User: What is the target? Here are the starting sequences.

Target: MKIFICKVCGHIAFNGAPNNCPVCGAPKSSFVQNDNIFKESAEKSKEASVKHIPAITVKKACGLIKEQTCTDVIVRIGATLHPMEEKHFITFLDGYVDYKYVERIHLSPAVQPAGCFHLKATGSKIQIIENCNVHGYWMAEAALS

Starting binder: GEEEEEFRQELFEVYYQDALEMLRRLEERRRRGPSGRSEAERDLEALAKLLKQRFPDKNYEPFDRFFAQ

Predicted structure:
């Protein structure tokens, strides 16, 4: 799997760098290839997996939006809650359906390391990528059905 | 496809090995002296649950055995 990282906003693109970053608009030249970005995070931050691997809950019946098909993807970081401090926090949650970007939830030290994606239910799997400003990039996947 | 599955399996293997290393260290600590339930033991239990839920085909018996103590 080829992995490209936007140097401007930290967005990860799979299998190729897009002409423009879908999060921040930066050109293709802002992307740097690193196929090992997730493995590097885990290897450099031993015993960090419990606070960084996204914990994903998928709910098919959306209580908030009843008028249309909705799949709620509820995320917290991680199995043990990650700190949210000025110098050490989760900076964002990026959602992907079948490795295609759908949404970024921007986070700050003022909020919990959590979010919910309200998807128009298409695709088979959700990928959640988070970035910790100290411990790098972490990813998990869950089935949407 | 198969490329995506290989990527998932490779990443999961890294996470699973990290959990096994945590288990090994906690097993050593338990052998050296009396222990109560620690924050590290609670963390490992939570991590093992998360991994088992997402990747049920791996061997979790060593974790189950440790937490049955």
């Amino acid at each position: 799997m080829k992995i490209f990282i936007c140097k401007v906003c930290g967005h990860i693109a799979f299998n190729g760098a897009p002409n423009n970053c879908p999060v921040c608009g930066a050109p293709k030249s802002s992307f740097v290839q690193n196929d090992n970005i997730f493995k590097e995070s885990a290897e450099k931050s031993k015993e960090a997996s419990v606070k960084h691997i996204p914990a994903i809950t998928v709910k098919k019946a959306c209580g908030l939006i009843k008028e249309q098909t909705c799949t709620d993807v509820i995320v917290r970081i991680g199995a043990t809650l990650h700190p949210m401090e000025e110098k050490h926090f989760i900076t964002f949650l990026d959602g992907y359906v079948d490795y295609k970007y759908v949404e970024r939830i921007h986070l700050s030290p003022a909020v919990q390391p959590a979010g919910c994606f309200h998807l128009k239910a298409t695709g088979s799997k959700i990928q959640i990528i988070e970035n910790c400003n100290v411990h790098g990039y972490w990813m998990a996947e869950a089935a949407l059905s | 496809g198969e490329e995506e599955e290989e990527f998932r399996q490779e990443l999961f293997e890294v996470y699973y090995q990290d959990a096994l290393e945590m288990l090994r260290r906690l097993e050593e600590r338990r052998r050296r002296g009396p222990s109560g339930r620690s924050e590290a033991e609670r963390d490992l239990e939570a991590l093992a649950k998360l991994l088992k839920q997402r990747f049920p085909d791996k061997n979790y018996e060593p974790f189950d055995r440790f937490f049955a103590q």

Reply: It is a bacterial protein containing a rubredoxin-like domain, and the binder is a 69-residue minibinder. All structures and binding outcomes here are computed, and none has been measured.

User: Where is the site?

Reply: It spans the target's helical residues from Phe38 to Val50, strand residues including Ile3, Phe14 and Trp138 to Glu141, and loop residues such as Met1, Ile53, Ala79 and Thr80. Two binder helices lie against it.

User: True or false: the binder's Asp43→Ile variant is predicted to bind less tightly than the starting design.

Reply: True, much less tightly. Asp43, in the second helix, touches the target's Val50 and Thr80 and hydrogen-bonds to Thr80. Isoleucine keeps only Val50, and the binder's Ala46 and Leu50 lose target Ala79. A short polar side chain may help seat this helix against that loop.

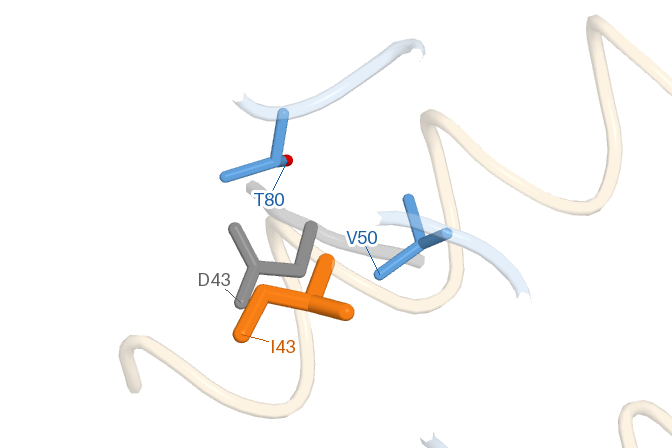
Asp43→Ile near Val50 and Thr80, with the old side chain gray, the new one orange and target residues blue. Throughout, dashed lines are the polar contacts of just the one model drawn; some don't hold up in repeat predictions, and the text doesn't count them.

User: Would you expect Glu3→Asp to help the binder engage the target?

Reply: No, predicted engagement seems unaffected. Glu3, early in the first helix, only grazes the target's Met1. Aspartate hydrogen-bonds to the Met1 backbone, but to no evident benefit, so the starting sequence remains the working design.

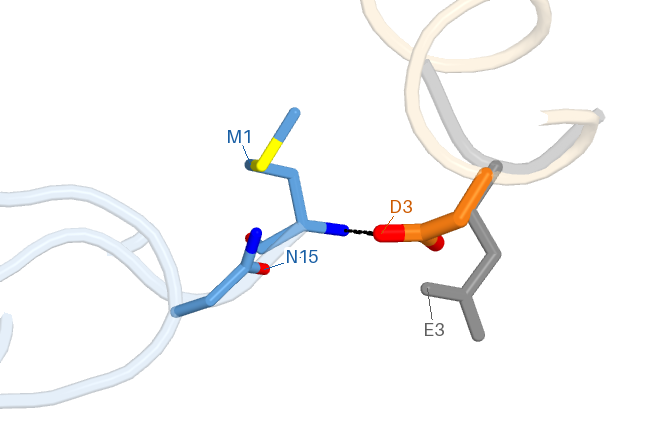
Glu3→Asp near target Met1 and Asn15.

User: Is a variant with both Glu3→Asp and Leu51→Ala a stronger binder?

Reply: No, it is predicted to be weaker. Asp3 makes the same bond and was neutral alone, which points to Leu51→Ala. Leucine just brushes target Ile53, and alanine has no lasting contact. Binder Arg8 gains packing with target Lys125, but the second helix loses Ala79 and its packing on Ser49. Leu51 may therefore support that helix's position.

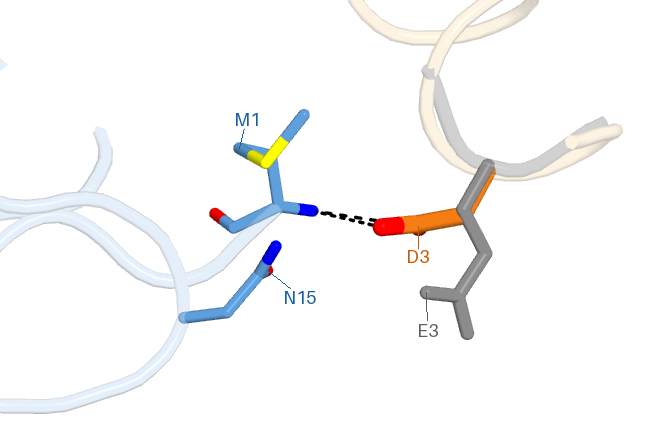
Glu3→Asp beside target Met1 and Asn15.

User: True or false: Asp18→Asn loosens predicted binding relative to the working design.

Reply: False; it is predicted to tighten it. Asp18, in the first helix, hydrogen-bonds to the target's Ser49 and the Glu47 backbone. Asparagine keeps Ser49, bonds to the Ala42 backbone instead and rests against Lys46. Unlike aspartate, its neutral amide can donate hydrogen bonds, which probably suits this stretch of backbone. Asn18 joins the working design.

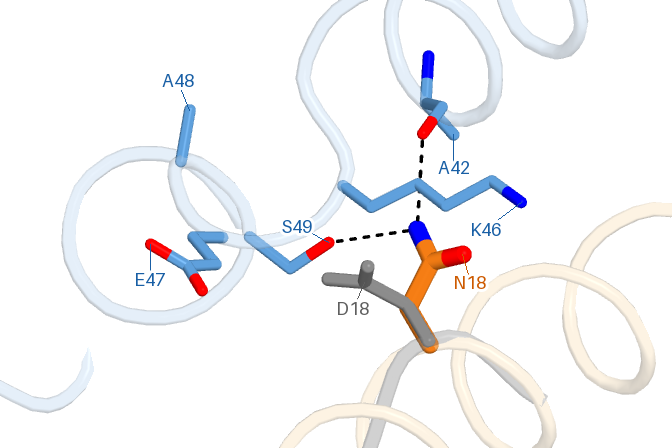
Asp18→Asn among target Ala42, Lys46, Glu47 and Ser49.

User: Would you expect Phe7→Leu with Asn18→Val to help?

Reply: No, they should hinder engagement severely. Phe7, in the first helix, nestles among the target's Met1, Ile3, Phe14, Phe38, Tyr99 and Met139. Leucine is smaller, and valine's side chain cannot make Asn18's hydrogen bonds. The variant has no reliably predicted placement, so its contacts are unknown and neither mutation can be singled out.

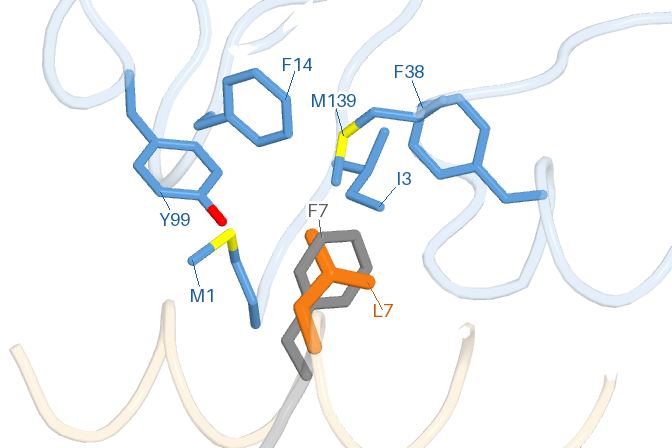
Phe7→Leu with target Met1, Ile3, Phe14, Phe38, Tyr99 and Met139.

User: Does Glu39→Asp with Asp43→Glu, both in the second helix, make a stronger binder?

Reply: No, a weaker one is predicted. Binder residue 39 loses a faint contact with target Lys51, while the longer residue 43 still touches Val50 and Thr80. These small differences do not explain the decline or show which mutation causes it.

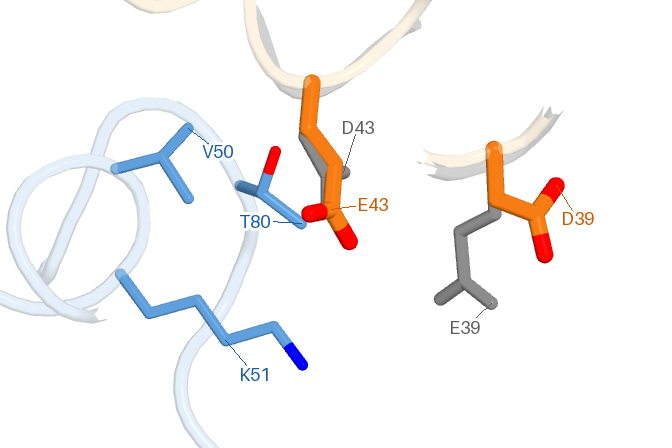
Asp43→Glu and Glu39→Asp near target Val50, Lys51 and Thr80.

User: True or false: Val14→Ile with Arg25→Lys, both in the first helix, is predicted to bind less tightly.

Reply: False; the model has it binding more tightly. Val14 touches target Ala42, while the larger isoleucine also reaches Lys39 and Glu43. Lys25 preserves arginine's salt bridge to target Glu47, and binder Met22 gains contact with target Val50. Fuller packing is a plausible cause, though neither mutation is tested alone. Both enter the working design.

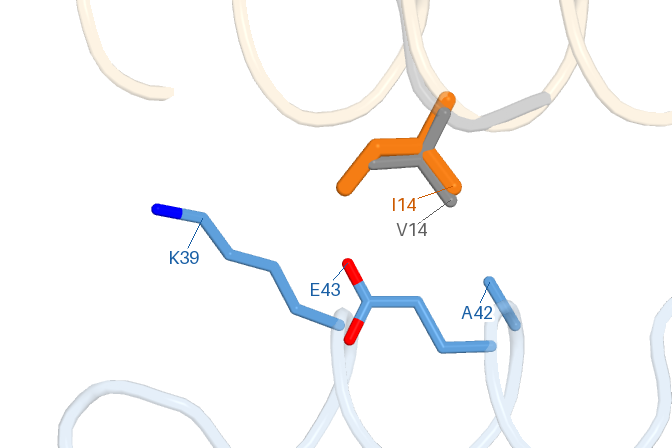
Val14→Ile against target Lys39, Ala42 and Glu43.

User: Would you expect Glu21→Asp to help?

Reply: No, modelled engagement stays about the same. Either acid at this first-helix position forms a salt bridge with target Lys46, so length seems to matter little. The working design keeps Glu21.

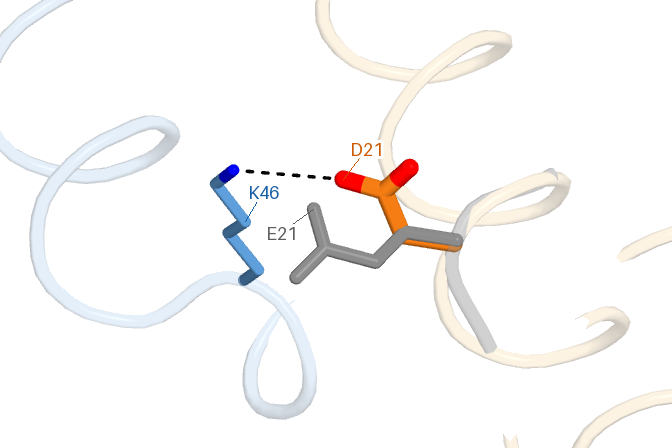
Glu21→Asp beside target Lys46.

User: Is the variant with Asn18→Arg and Leu50→Met stronger?

Reply: No, it is predicted to be far weaker. Arginine keeps the bond to the target's Ala42 backbone but loses Ser49 and Lys46. Leu50, in the second helix, touches target Ile53, Ala55 and Ala79, whereas methionine keeps only Ile53. Binder Asp43 regains its bond to Thr80, but Glu3 loses target Met1 and Glu10 loses its salt bridge to Lys39. Either longer side chain could be fitting poorly.

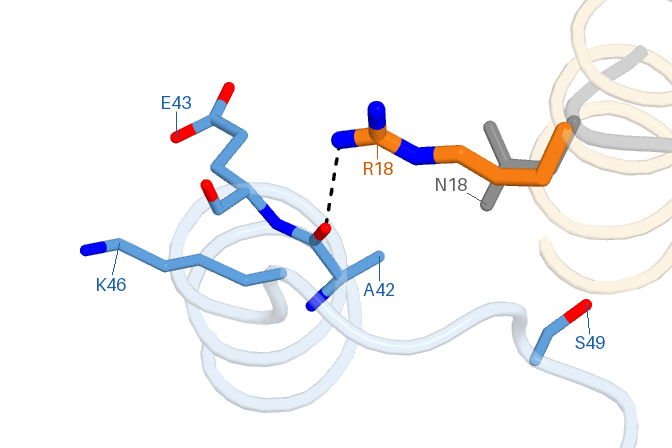
Asn18→Arg near target Ala42, Glu43, Lys46 and Ser49.

User: True or false: Glu3→Asp weakens predicted binding in the current working design.

Reply: False; computed binding is roughly equal. Here Glu3 touches target Met1 and bonds to its backbone, while aspartate hardly reaches it. Gaining that bond earlier made little difference, and so does losing it. Glu3 stays.

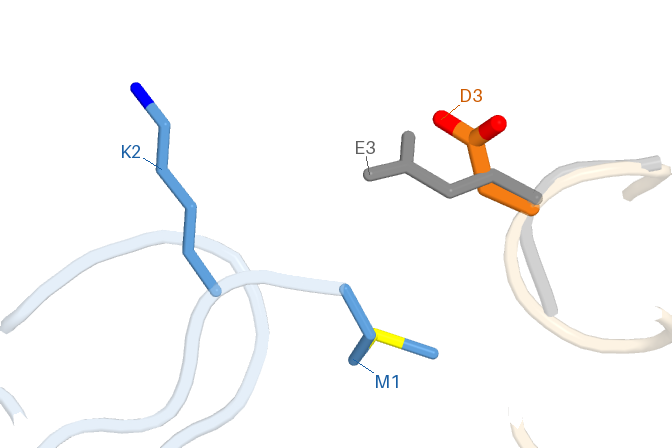
Glu3→Asp near target Met1 and Lys2.

User: Would you expect Glu27→Gln to help?

Reply: No, predicted engagement is essentially unchanged. Neither side chain at this first-helix position stays in contact with the target, which probably explains why removing the charge matters so little. The mutation is not kept.

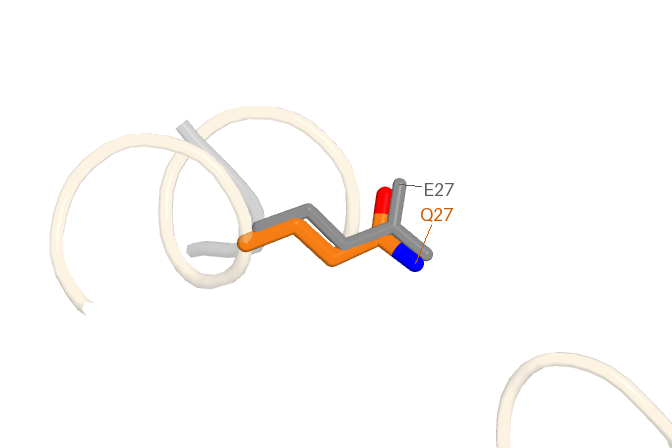
Glu27→Gln, with no target residue close enough to draw.

User: Is the variant with Glu21→Asp and Arg54→Leu stronger?

Reply: Yes, it is predicted to be stronger. Asp21 keeps the salt bridge to target Lys46 and was neutral alone, so the gain likely comes from position 54 in the second helix. Arginine there bonds to the target's Ile56 backbone and touches Ala142, while leucine settles against Ala140. Compact nonpolar packing appears to suit this strand better than a long, charged side chain. The working design takes both mutations.

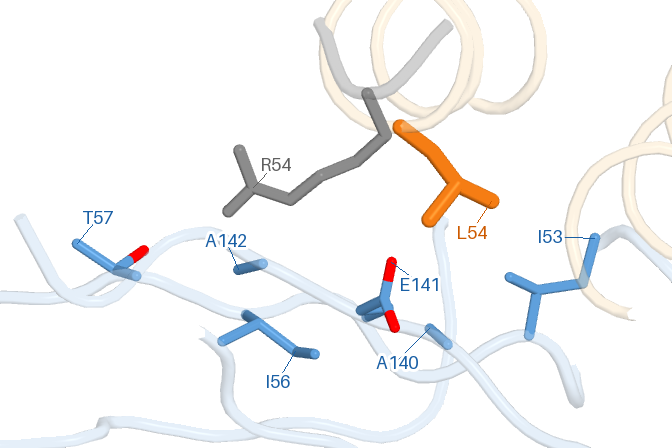
Arg54→Leu near target Ile56, Ala140 and Ala142.

User: True or false: Glu3→Ala with Leu54→Arg is predicted to bind less tightly.

Reply: True, the prediction is weaker binding. Alanine loses the bond to target Met1, and arginine trades Ala140 for the Ile56 backbone. Binder Leu11, Phe12 and Met22 also lose target Lys39, Glu141 and Val50, respectively. This fits a preference for Leu54, although Ala3 may contribute.

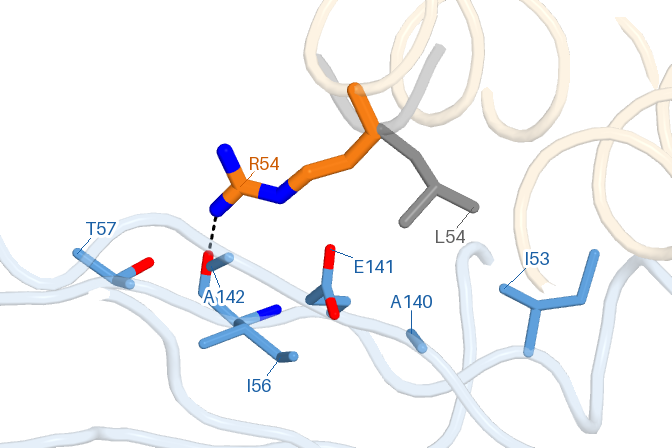
Leu54→Arg near target Ile56, Ala140 and Ala142.

User: Would you expect Phe7→Asn with Ala46→Ile to help?

Reply: No, they should greatly hinder engagement. Asn7 touches target Met1 and bonds to its backbone, but abandons the rest of the hydrophobic patch. Binder residue 46, in the second helix, contacts target Ala79 either way. Glu4 gains a bond to target Asn15, while binder Asn18, Asp21 and Met22 lose Ser49, Lys46 and Val50. Losing the aromatic ring is the likelier cause, but isoleucine's bulk cannot be excluded.

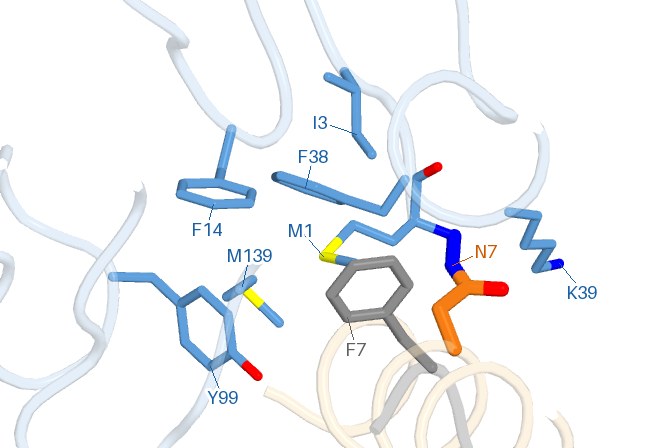
Phe7→Asn with target Met1, Ile3, Phe14, Phe38, Tyr99 and Met139.

User: Is the Leu11→Phe variant stronger?

Reply: No, it is predicted to be much weaker. Leu11, in the first helix, fits against target Phe38, Lys39 and Met139. Phenylalanine loses Lys39, and binder Phe12, Ile14 and Met22 lose target Ala140, Glu43 and Val50, respectively. The ring may be too bulky to let the helix sit closely.

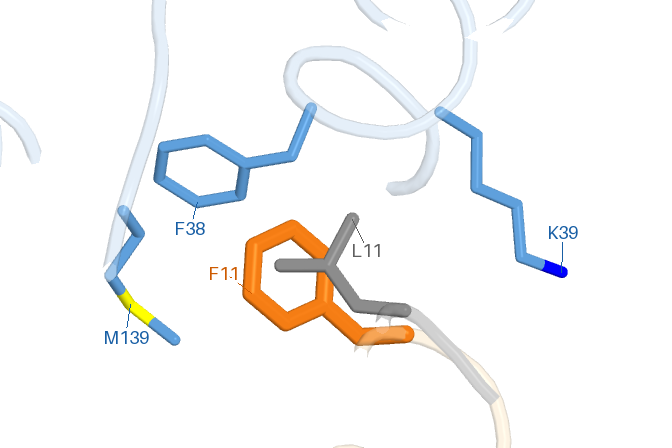
Leu11→Phe near target Phe38, Lys39 and Met139.

User: True or false: Asp21→Ser is predicted to bind less tightly.

Reply: False; predicted binding is about equal. Serine gives up the salt bridge to target Lys46 and makes no lasting contact, so that bridge seems to contribute little. The working design keeps Asp21.

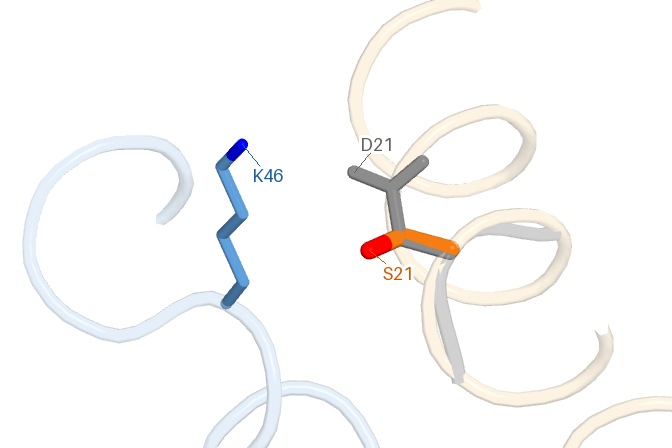
Asp21→Ser beside target Lys46.

User: Which design is best overall?

Reply: The working design, carrying Val14→Ile, Asp18→Asn, Glu21→Asp, Arg25→Lys and Arg54→Leu. It is predicted to bind far better than the start, and its interface is modelled with confidence.

Its sequence: GEEEEEFRQELFEIYYQNALDMLRKLEERRRRGPSGRSEAERDLEALAKLLKQLFPDKNYEPFDRFFAQ

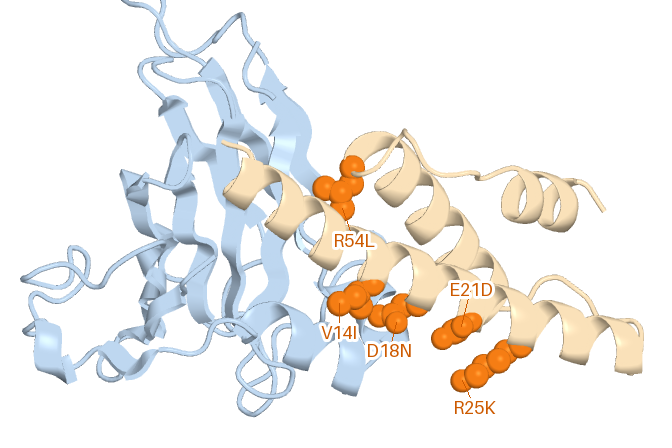
The final complex, with the target pale blue, the binder pale orange and side chains that differ from the start as orange spheres.

User: What does this target want from a binder?

Reply: The predictions favor close nonpolar packing with a few well-placed polar groups. On the binder's first helix, that means aromatic Phe7 in the patch around target Phe14 and Phe38, Leu11 against Met139, probably Ile14 over Ala42, and a small neutral amide at 18 linking Ala42 and Ser49. Binder Tyr15, against target Ile53 and Trp138, also sits in the interface but is never varied.

On the second helix, they favor Asp43 beside target Thr80, Leu50 against Ile53 and Ala79, Leu51 as apparent support, and Leu54 on Ala140. Binder positions 21 and 27 tolerate the changes tried, and position 3 accepts either acid.

The predictions argue against phenylalanine at binder position 11, isoleucine at 43, alanine at 51 and arginine at 54. Less certainly, since those mutations come in pairs, they also discourage shrinking Phe7 or replacing Asn18 or Leu50.